# Fitting a nanobody to an ArpU-family regulator

A tyrosine on one of the target's helices lay at the heart of this binding site, with methionine and leucine side chains nearby and charged residues around the rim. The target was an ArpU-family phage transcriptional regulator from Lactobacillus, possibly a single domain of it, and the binder was a 120-residue nanobody. Every structure and binding verdict here came from computation, not experiment.

Target sequence: MSDKTVMDAKTFFKTYFDRLIRISGYSFADLMPTNINNLQLRDNGYSNEIKQAERVIHCVAKAINDSKSEPRKPYKAILTGVYLKNELNWEVRNEIGYSNTRYYVLKKQALEEFAERFNYYAVQEGISSLIELS

Starting nanobody: DVQLVESGGGLVQPGGSLRLSCAASGDIKGFFSMGWYRQAPGKQRELVATIYFIGTTNYADSVKGRFTISRDNAKNTVYLQMNSLRPEDTAVYYCNAEIVTESDEMVLYWGQGTLVTVSS

The predicted pose of the binder on its target:
């Protein structure tokens, strides 16, 4: 019987993400969209723990890379700024030019799209039976 | 506030089997990991098995092929199936878990332990 872990994207980023980055041996910069073509499975004697963390991290990077990047839906900028560059919310808000209220609506929408994209890539990475975001 | 309670320890003959359980209760939003450690008299506590939230498992070399860790997320419970038991498996077995609380803190908890004795 498979025992899948289900959580919302905000909890994942806040609580699990930093630990998984460290386990996988990646840096936050490795997950930037500009580095998407450098993602490869690394298996030089790594444990199953490291390999599974790597697959989760690949799903994160791919989901962020596929996020919308439009003037009215700047989700990629929000996700990269907050979660990969560790910028403060007000810094990202100022960069994309939105009011505080509108920014948090956009951030919520960005996380919702991220969760959907993450789950799509989890199927491709063979981990959809292990983890699901919402 | 979280409690971990182990059960299933006891006396068993060499070659026998036991199944340990560790039930978690309290302020639990999720788990990062759950695992089993053991400590024989006069020895350091050592890892036996861990299961991570993404389903991967890790075992000490001394138990590979004999012990299996599993979990039931609905019951907040981890299990250790111990087969082909040997006298050197005699120890107090402790459950631990890295638990995510409702306030999104990750906290490590330990159980009080359950004694396993493997003797003729």
């Amino acid at each position: 019987m498979s025992d899948k872990t289900v959580m919302d994207a905000k909890t994942f980023f806040k609580t699990y993400f930093d630990r998984l980055i460290r386990i996988s041996g990646y840096s936050f910069a490795d997950l930037m969209p500009t580095n998407i073509n450098n993602l490869q499975l690394r298996d030089n004697g790594y444990s199953n723990e490291i390999k599974q963390a790597e697959r989760v991290i690949h799903c994160v990077a791919k989901a962020i890379n596929d996020s919308k990047s439009e003037p009215r839906k700047p989700y990629k900028a929000i996700l990269t700024g907050v979660y990969l560059k560790n910028e403060l919310n007000w810094e990202v808000r100022n960069e994309i030019g939105y009011s505080n209220t509108r920014y948090y609506v956009l951030k919520k929408q960005a996380l919702e799209e991220f969760a959907e994209r993450f789950n799509y890539y989890a199927v491709q990475e063979g981990i959809s039976s292990l983890i699901e975001l919402s | 506030d979280v409690q971990l309670v182990e059960s299933g320890g006891g006396l068993v003959q060499p070659g026998g089997s036991l199944r340990l359980s560790c039930a978690a209760s309290g302020d639990i939003k999720g788990f990062f990991s759950m695992g089993w450690y053991r400590q024989a008299p006069g020895k350091q506590r050592e890892l036996v098995a861990t299961i991570y939230f993404i389903g991967t498992t890790n075992y000490a070399d001394s138990v590979k092929g004999r012990f299996t860790i599993s979990r039931d997320n609905a019951k907040n419970t981890v299990y250790l199936q111990m087969n082909s038991l040997r006298p050197e498996d005699t120890a107090v077995y402790y459950c631990n878990a890295e638990i995510v609380t409702e306030s999104d803190e990750m906290v490590l908890y330990w159980g009080q332990g359950t004694l396993v004795t493997v003797s003729s």

Residues are numbered sequentially along each chain, without an antibody numbering scheme.

In the starting model, that tyrosine, target Tyr16, met all three of the nanobody's binding loops: Phe31 and Phe32 in CDR1, Phe53 in CDR2 and Val100 in CDR3. Binder Glu98 formed a salt bridge with target Arg19, while framework residues Arg71 and Asn73 held target Asp3 near the N-terminus. Each step altered the running best, initially this starting design, and all substitutions were in the binder.

## Step 1: Asp104Pro

With Asp104Pro, the nanobody was predicted to bind about as tightly as the running best, which stayed in place. Asp104, in CDR3, had rested against target Lys14 and formed a salt bridge with it, whereas proline made no lasting contact. Binder Lys29 and Phe31 also lost their holds on target Thr11 and Tyr16, while binder Ile54 gained target Leu20. The salt bridge therefore seemed dispensable, as exposed ion pairs often are because water competes for both partners.

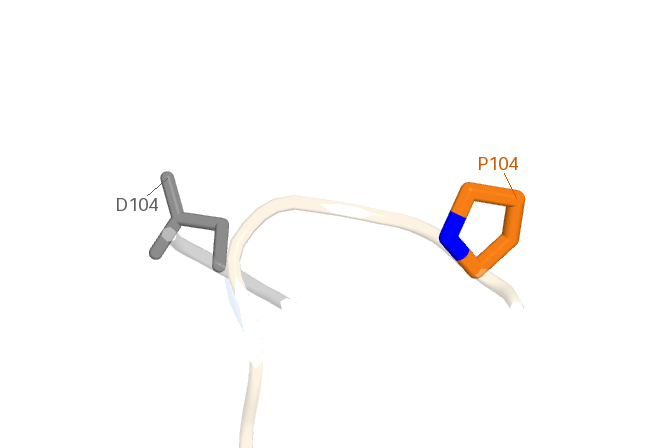
Asp104Pro, with the old binder laid onto the new pose, the old side chain gray and the new one orange; target residues, blue in these close-ups, are too distant to be drawn. Dashes in these pictures mark polar contacts in a single prediction; some don't hold up in repeat predictions, and the text doesn't count them.

## Step 2: Phe53Met

Of the running best and the Phe53Met variant, the better predicted binder was the running best. Phe53, in CDR2, had nestled among target Thr5, Met7, Tyr16 and Leu20, with its backbone hydrogen-bonded to Thr5. The variant could not be placed reliably on the target. Methionine is hydrophobic too, but its flexible chain may have been a poor replacement for a flat, rigid ring.

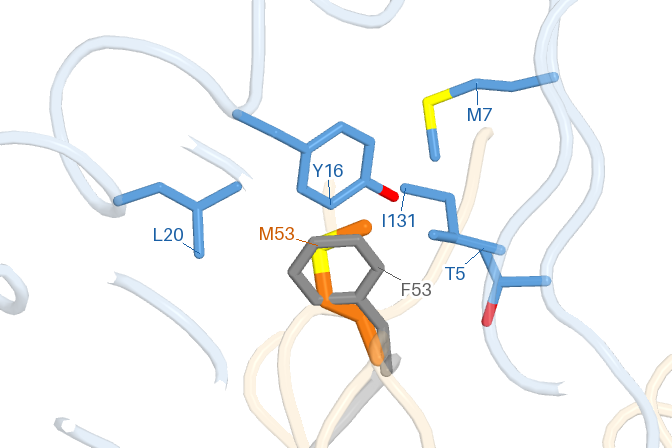
Phe53Met, shown with target Thr5, Met7, Tyr16, Leu20 and Ile131.

## Step 3: Phe53Trp

The Phe53Trp variant was, by prediction, a far weaker binder than the running best and was dropped. Tryptophan kept an aromatic group at this position, yet no trustworthy binding arrangement emerged. Its larger double ring plausibly overfilled the space between target Met7, Tyr16 and Leu20.

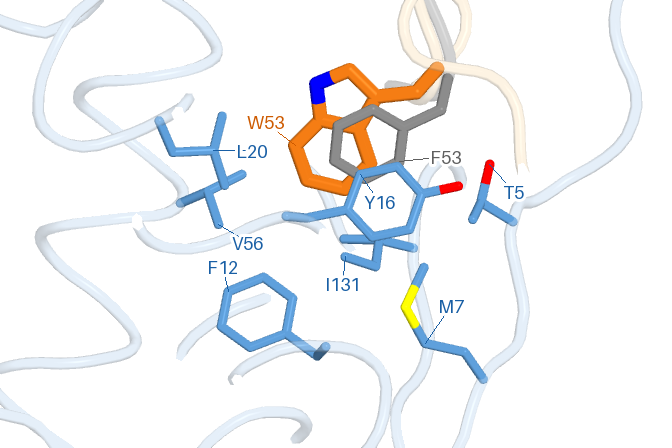
Phe53Trp among target Thr5, Met7, Phe12, Tyr16, Leu20, Val56 and Ile131.

## Step 4: Phe53Trp/Thr56Val

Phe53Trp/Thr56Val was predicted to fall far short of the running best and was set aside. Thr56, also in CDR2, had touched target Asn48 and Gln52, and valine offered a similar shape without the hydroxyl. The variant's placement was uncertain. Since Phe53Trp alone had already done similar damage, this showed only that valine did not rescue it.

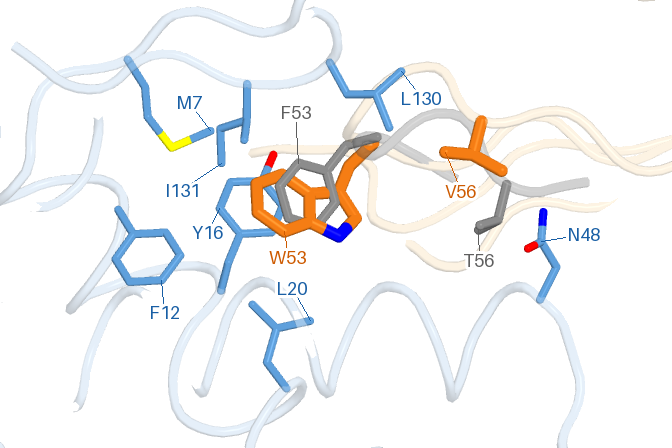
Phe53Trp/Thr56Val, with target Met7, Phe12, Tyr16, Leu20, Asn48 and Ile131 among the residues drawn.

## Step 5: Asp104Tyr

Asp104Tyr gave tighter predicted binding, and the variant became the running best. In place of the salt bridge, the tyrosine lay across target Thr11, Lys14 and Thr15, although binder Lys29 lost its hydrogen bond to Thr11. Threonine methyl groups and the hydrocarbon stem of lysine offer a useful nonpolar surface. Covering it probably explained the gain, since proline had removed the same charge without making such contacts and brought no benefit.

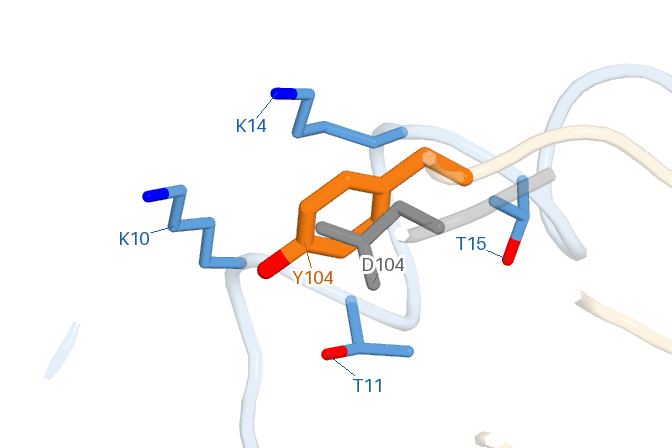
Asp104Tyr beside target Lys10, Thr11, Lys14 and Thr15.

## Step 6: Phe31Thr

Between Phe31Thr and the running best, the prediction favored the running best by a wide margin. Phe31, in CDR1, had hydrogen-bonded to target Tyr16 through its backbone, and the variant had no dependable placement. That contact does not explain the loss, because threonine has the same backbone atoms. The ring may have helped hold the loop in shape.

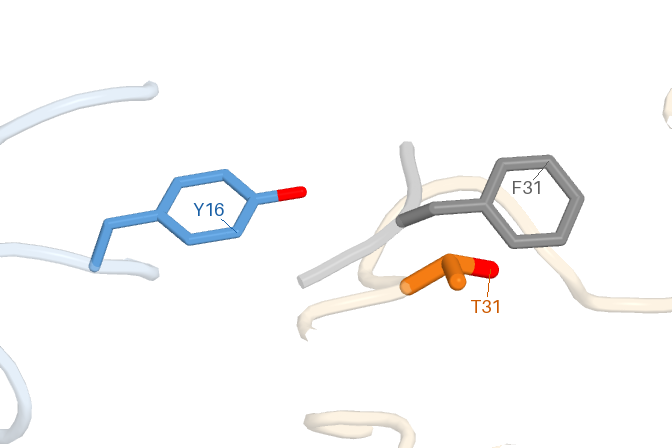
Phe31Thr next to target Tyr16.

## Step 7: Phe32Trp/Ile54Tyr

The Phe32Trp/Ile54Tyr variant was the stronger predicted binder and took over as the running best. In CDR1, Trp32 kept the phenylalanine's contacts with target Tyr16, Arg19 and Ile23 and extended to Leu20. In CDR2, Ile54 had by now been touching target Gln52, Val56 and Ile131, while Tyr54 met Leu20, Gln52 and Ala53.

Nearby, binder Phe53 picked up target Ile131, Thr56 reached target Glu49 and Met106 reached target Arg19, though binder Tyr104 slipped off target Thr15. The larger rings may have covered the surface around target Leu20 more fully, but having arrived together, neither could be credited alone.

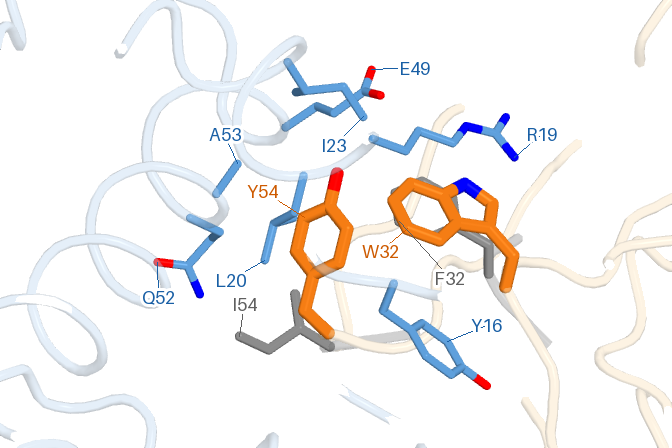
Phe32Trp/Ile54Tyr with target Tyr16, Arg19, Leu20, Ile23, Glu49, Gln52 and Ala53.

## Step 8: Trp32Gln/Phe53Tyr

Trp32Gln/Phe53Tyr was modelled as binding much less well than the running best and went no further. No reliable complex emerged. Glutamine removed the broad ring that had covered target Tyr16, Arg19, Leu20 and Ile23, while tyrosine added a hydroxyl in the largely nonpolar pocket around binder position 53. Either change could have been responsible.

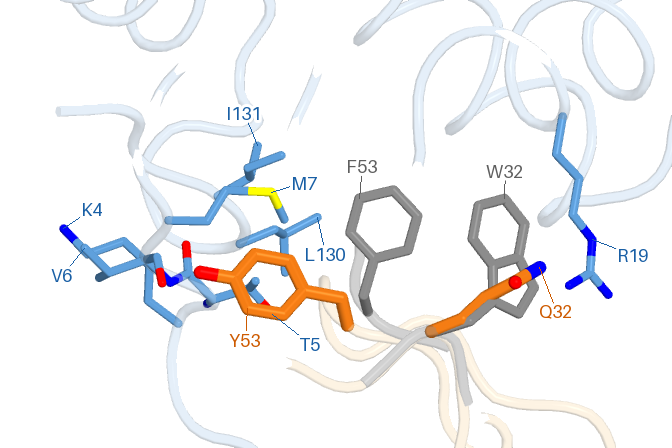
Trp32Gln/Phe53Tyr laid onto the earlier design's pose, near target residues including Thr5, Met7, Arg19, Leu130 and Ile131.

## Step 9: Tyr52Ser/Phe53Tyr

With Tyr52Ser/Phe53Tyr, predicted binding was far looser, so the running best stood. Tyr52, in CDR2, had leaned on target Glu49, which serine might be too short to reach, but the variant's position was too uncertain to tell. Phe53Tyr was common to this step and the previous one, casting suspicion on a buried hydroxyl, although it was never tested alone.

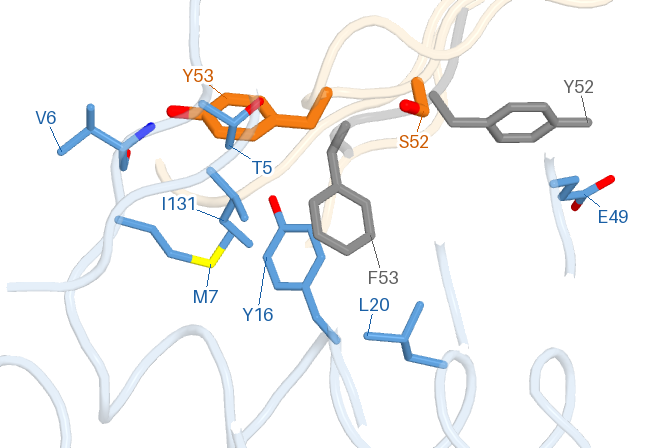
Tyr52Ser/Phe53Tyr laid onto the earlier design's pose, with target Thr5, Val6, Met7, Tyr16, Leu20, Glu49 and Ile131.

## Step 10: Thr56Ser

Of the Thr56Ser variant and the running best, the variant was expected to bind better, and it was carried forward. Threonine had rested against target Asn48 and Glu49. Serine instead hydrogen-bonded to the backbone of Glu49 and touched target Gln52. Removing the methyl group may have freed the hydroxyl to approach the helix at a better angle.

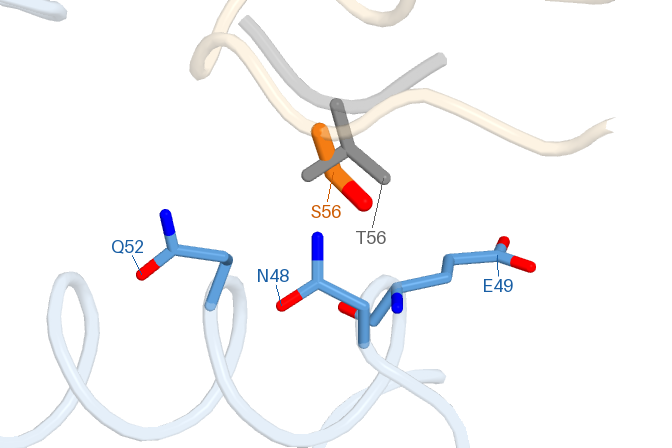
Thr56Ser beside target Asn48, Glu49 and Gln52.

## Step 11: Phe53Ile/Ser56His

The Phe53Ile/Ser56His variant was a much weaker predicted binder than the running best and was rejected. Ile53 still touched target Thr5, Tyr16 and Ile131, but lost Met7, Leu20 and the backbone hydrogen bond to Thr5. His56 gave up serine's bond to the target Glu49 backbone, resting against that residue and bonding to target Gln52 through its own backbone.

The neighbors shifted too: binder Tyr52 came away from target Glu49, and Arg71 lost a hydrogen bond to target Thr5. A less well filled pocket was a plausible cause, but this pair could not separate the two substitutions.

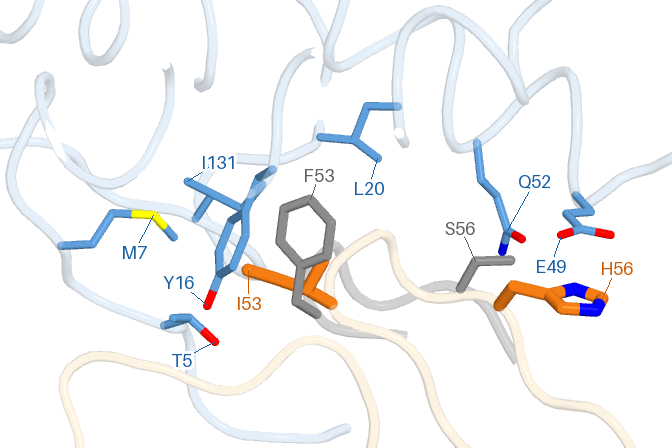
Phe53Ile/Ser56His with target Thr5, Met7, Tyr16, Leu20, Glu49, Gln52 and Ile131.

## Step 12: Tyr54Arg

Tyr54Arg was predicted to perform far below the running best and was discarded. In the running best, Tyr54 lay against target Leu20, Glu49, Gln52, Ala53 and Val56 and hydrogen-bonded to the Glu49 backbone. The arginine variant found no convincing placement. Despite the nearby glutamate, much of this patch is nonpolar, and burying a positive charge there was probably costly.

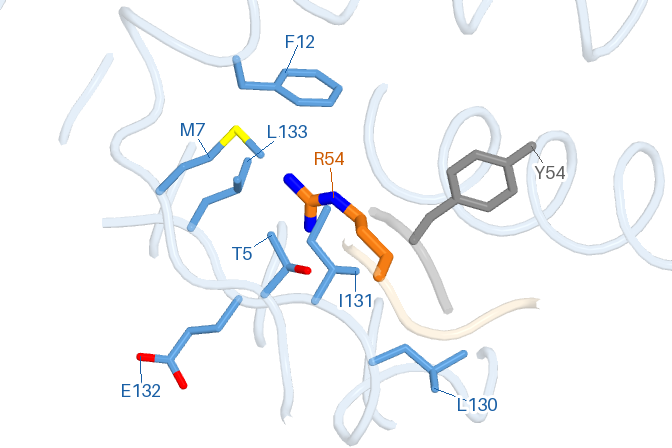
Tyr54Arg laid onto the earlier design's pose, near target Thr5, Met7, Phe12 and Leu130 through Leu133.

## Step 13: Tyr52Lys/Tyr104Met

Tyr52Lys/Tyr104Met left predicted binding about level with the running best, which was kept. Lys52 replaced tyrosine's hydrogen bond and close fit against target Glu49 with a salt bridge. Met104 covered target Thr11 and Lys14, as Tyr104 had. Binder Tyr54 lost its bond to the Glu49 backbone, and framework contacts with the target's N-terminus rearranged. Each replacement seemed to do its predecessor's job, though opposing effects could have cancelled.

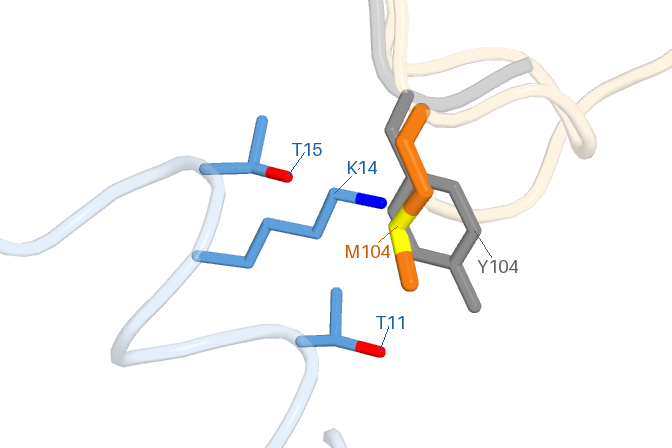
Tyr104Met, one of this step's substitutions, with target Thr11, Lys14 and Thr15.

## Step 14: Phe53His

Set against Phe53His, the running best was by far the better predicted binder. The variant adopted a different pose, in which His53 touched target Tyr46 and Ile50 instead of the pocket around Met7, Tyr16 and Leu20. Histidine is flat and aromatic, but smaller and more polar than phenylalanine, and it apparently could not anchor the loop in that pocket.

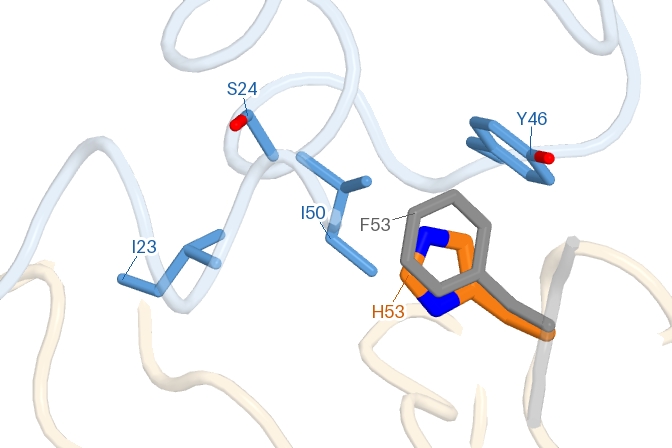
Phe53His, with the old binder laid onto the new pose, near target Ile23, Ser24, Tyr46 and Ile50.

## Step 15: Tyr54Val

The Tyr54Val variant was predicted to be neither clearly stronger nor weaker, and the running best was retained. Valine touched only target Glu49 and Gln52, giving up Leu20, Ala53, Val56 and the hydrogen bond. Binder Phe53 lost target Met7 and its bond to Thr5 but gained Leu130, and binder Arg71 formed a salt bridge with target Asp3.

Such gains may have offset the losses. Position 54 seemed to tolerate uncharged side chains of quite different sizes, so tyrosine's extra contacts overstated its importance.

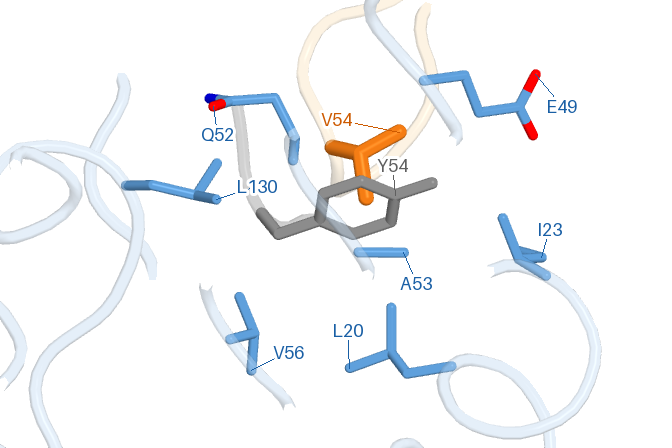
Tyr54Val with target Leu20, Ile23, Glu49, Gln52, Ala53, Val56 and Leu130.

## Step 16: Tyr52Lys

Assessed alone, Tyr52Lys roughly matched the running best in predicted binding and was not adopted. Lysine again formed a salt bridge with target Glu49 in place of tyrosine's contacts. Binder Ser56 settled against Glu49, while Tyr54 lost its bond to that residue's backbone and Met106 left target Thr15. The exchange appeared even, which suggested that Tyr104Met had also been nearly neutral in step 13.

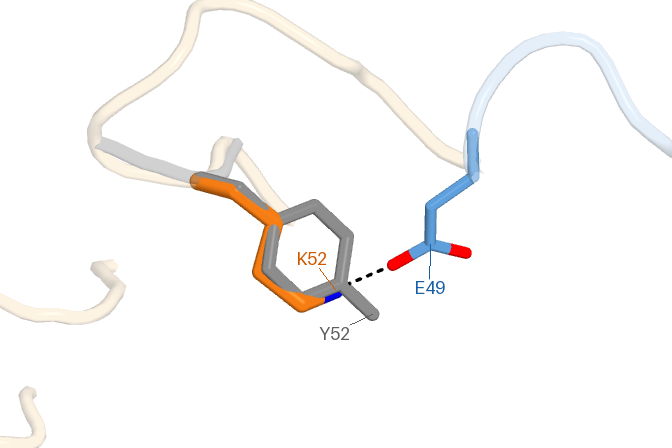
Tyr52Lys beside target Glu49.

## Step 17: Phe53Ile

Phe53Ile on its own made predicted binding much looser, leaving the running best unchanged. Isoleucine kept the backbone hydrogen bond to target Thr5 and still touched Thr5, Met7 and Tyr16, but no longer reached Leu20 or Ile131. Binder Met106 also lost target Thr15. The short, branched side chain seemed unable to span the pocket, and this substitution alone could have accounted for the drop in step 11.

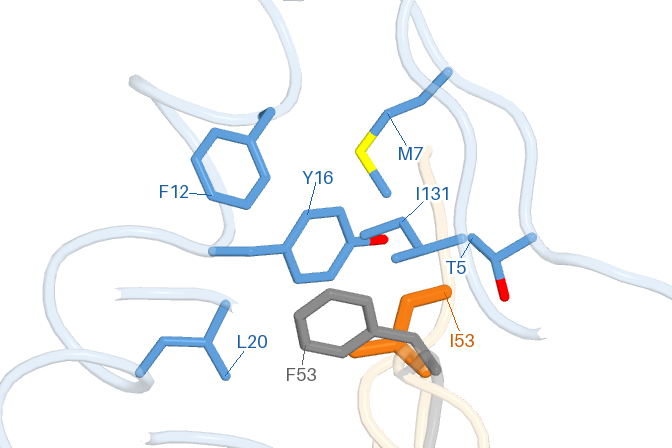
Phe53Ile among target Thr5, Met7, Phe12, Tyr16, Leu20 and Ile131.

## Step 18: Thr57Asn

Neither the Thr57Asn variant nor the running best had a clear predicted edge, so threonine stayed. Both side chains at this CDR2 position only grazed target Asn48. Exchanging small polar residues at the fringe of the interface presumably left little to gain or lose.

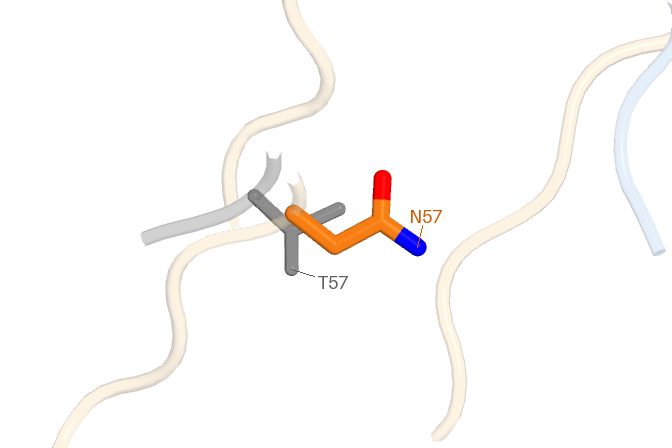
Thr57Asn, with no target residue close enough to be drawn.

## The final design and the target's preferences

The best design overall came from step 10 and carried Phe32Trp/Ile54Tyr/Thr56Ser/Asp104Tyr. It was predicted to bind far better than the starting nanobody, although confidence in its modelled interface was only moderate.

Final nanobody: DVQLVESGGGLVQPGGSLRLSCAASGDIKGFWSMGWYRQAPGKQRELVATIYFYGSTNYADSVKGRFTISRDNAKNTVYLQMNSLRPEDTAVYYCNAEIVTESYEMVLYWGQGTLVTVSS

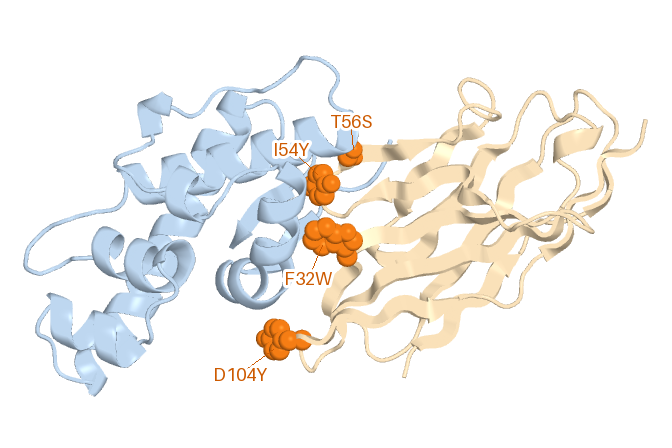
The whole final complex, with the target pale blue, the binder pale orange and the side chains that differ from the start as orange spheres.

Above all, the predictions favored phenylalanine at binder position 53, in the pocket formed by target Thr5, Met7, Tyr16, Leu20 and Ile131. They also favored keeping Phe31, and a large aromatic at position 32 over target Tyr16, Arg19, Leu20 and Ile23, though tryptophan's benefit was seen only together with Tyr54.

Along the target helix bearing Glu49, they favored an uncharged residue such as tyrosine or valine at binder position 54, and serine at 56 to bond with the target backbone. Position 52 accepted tyrosine or lysine as a partner for Glu49, and position 57 mattered little. At 104, they favored tyrosine, or probably methionine, covering target Thr11 and Lys14 over a salt bridge. Binder Glu98, Val100 and Met106 along the Tyr16 helix, and Arg71 and Asn73 at the target's N-terminus, completed the interface but were never varied.

The changes to avoid, on these predictions, were threonine at 31, arginine at 54, and any larger, more polar, branched or flexible replacement for Phe53.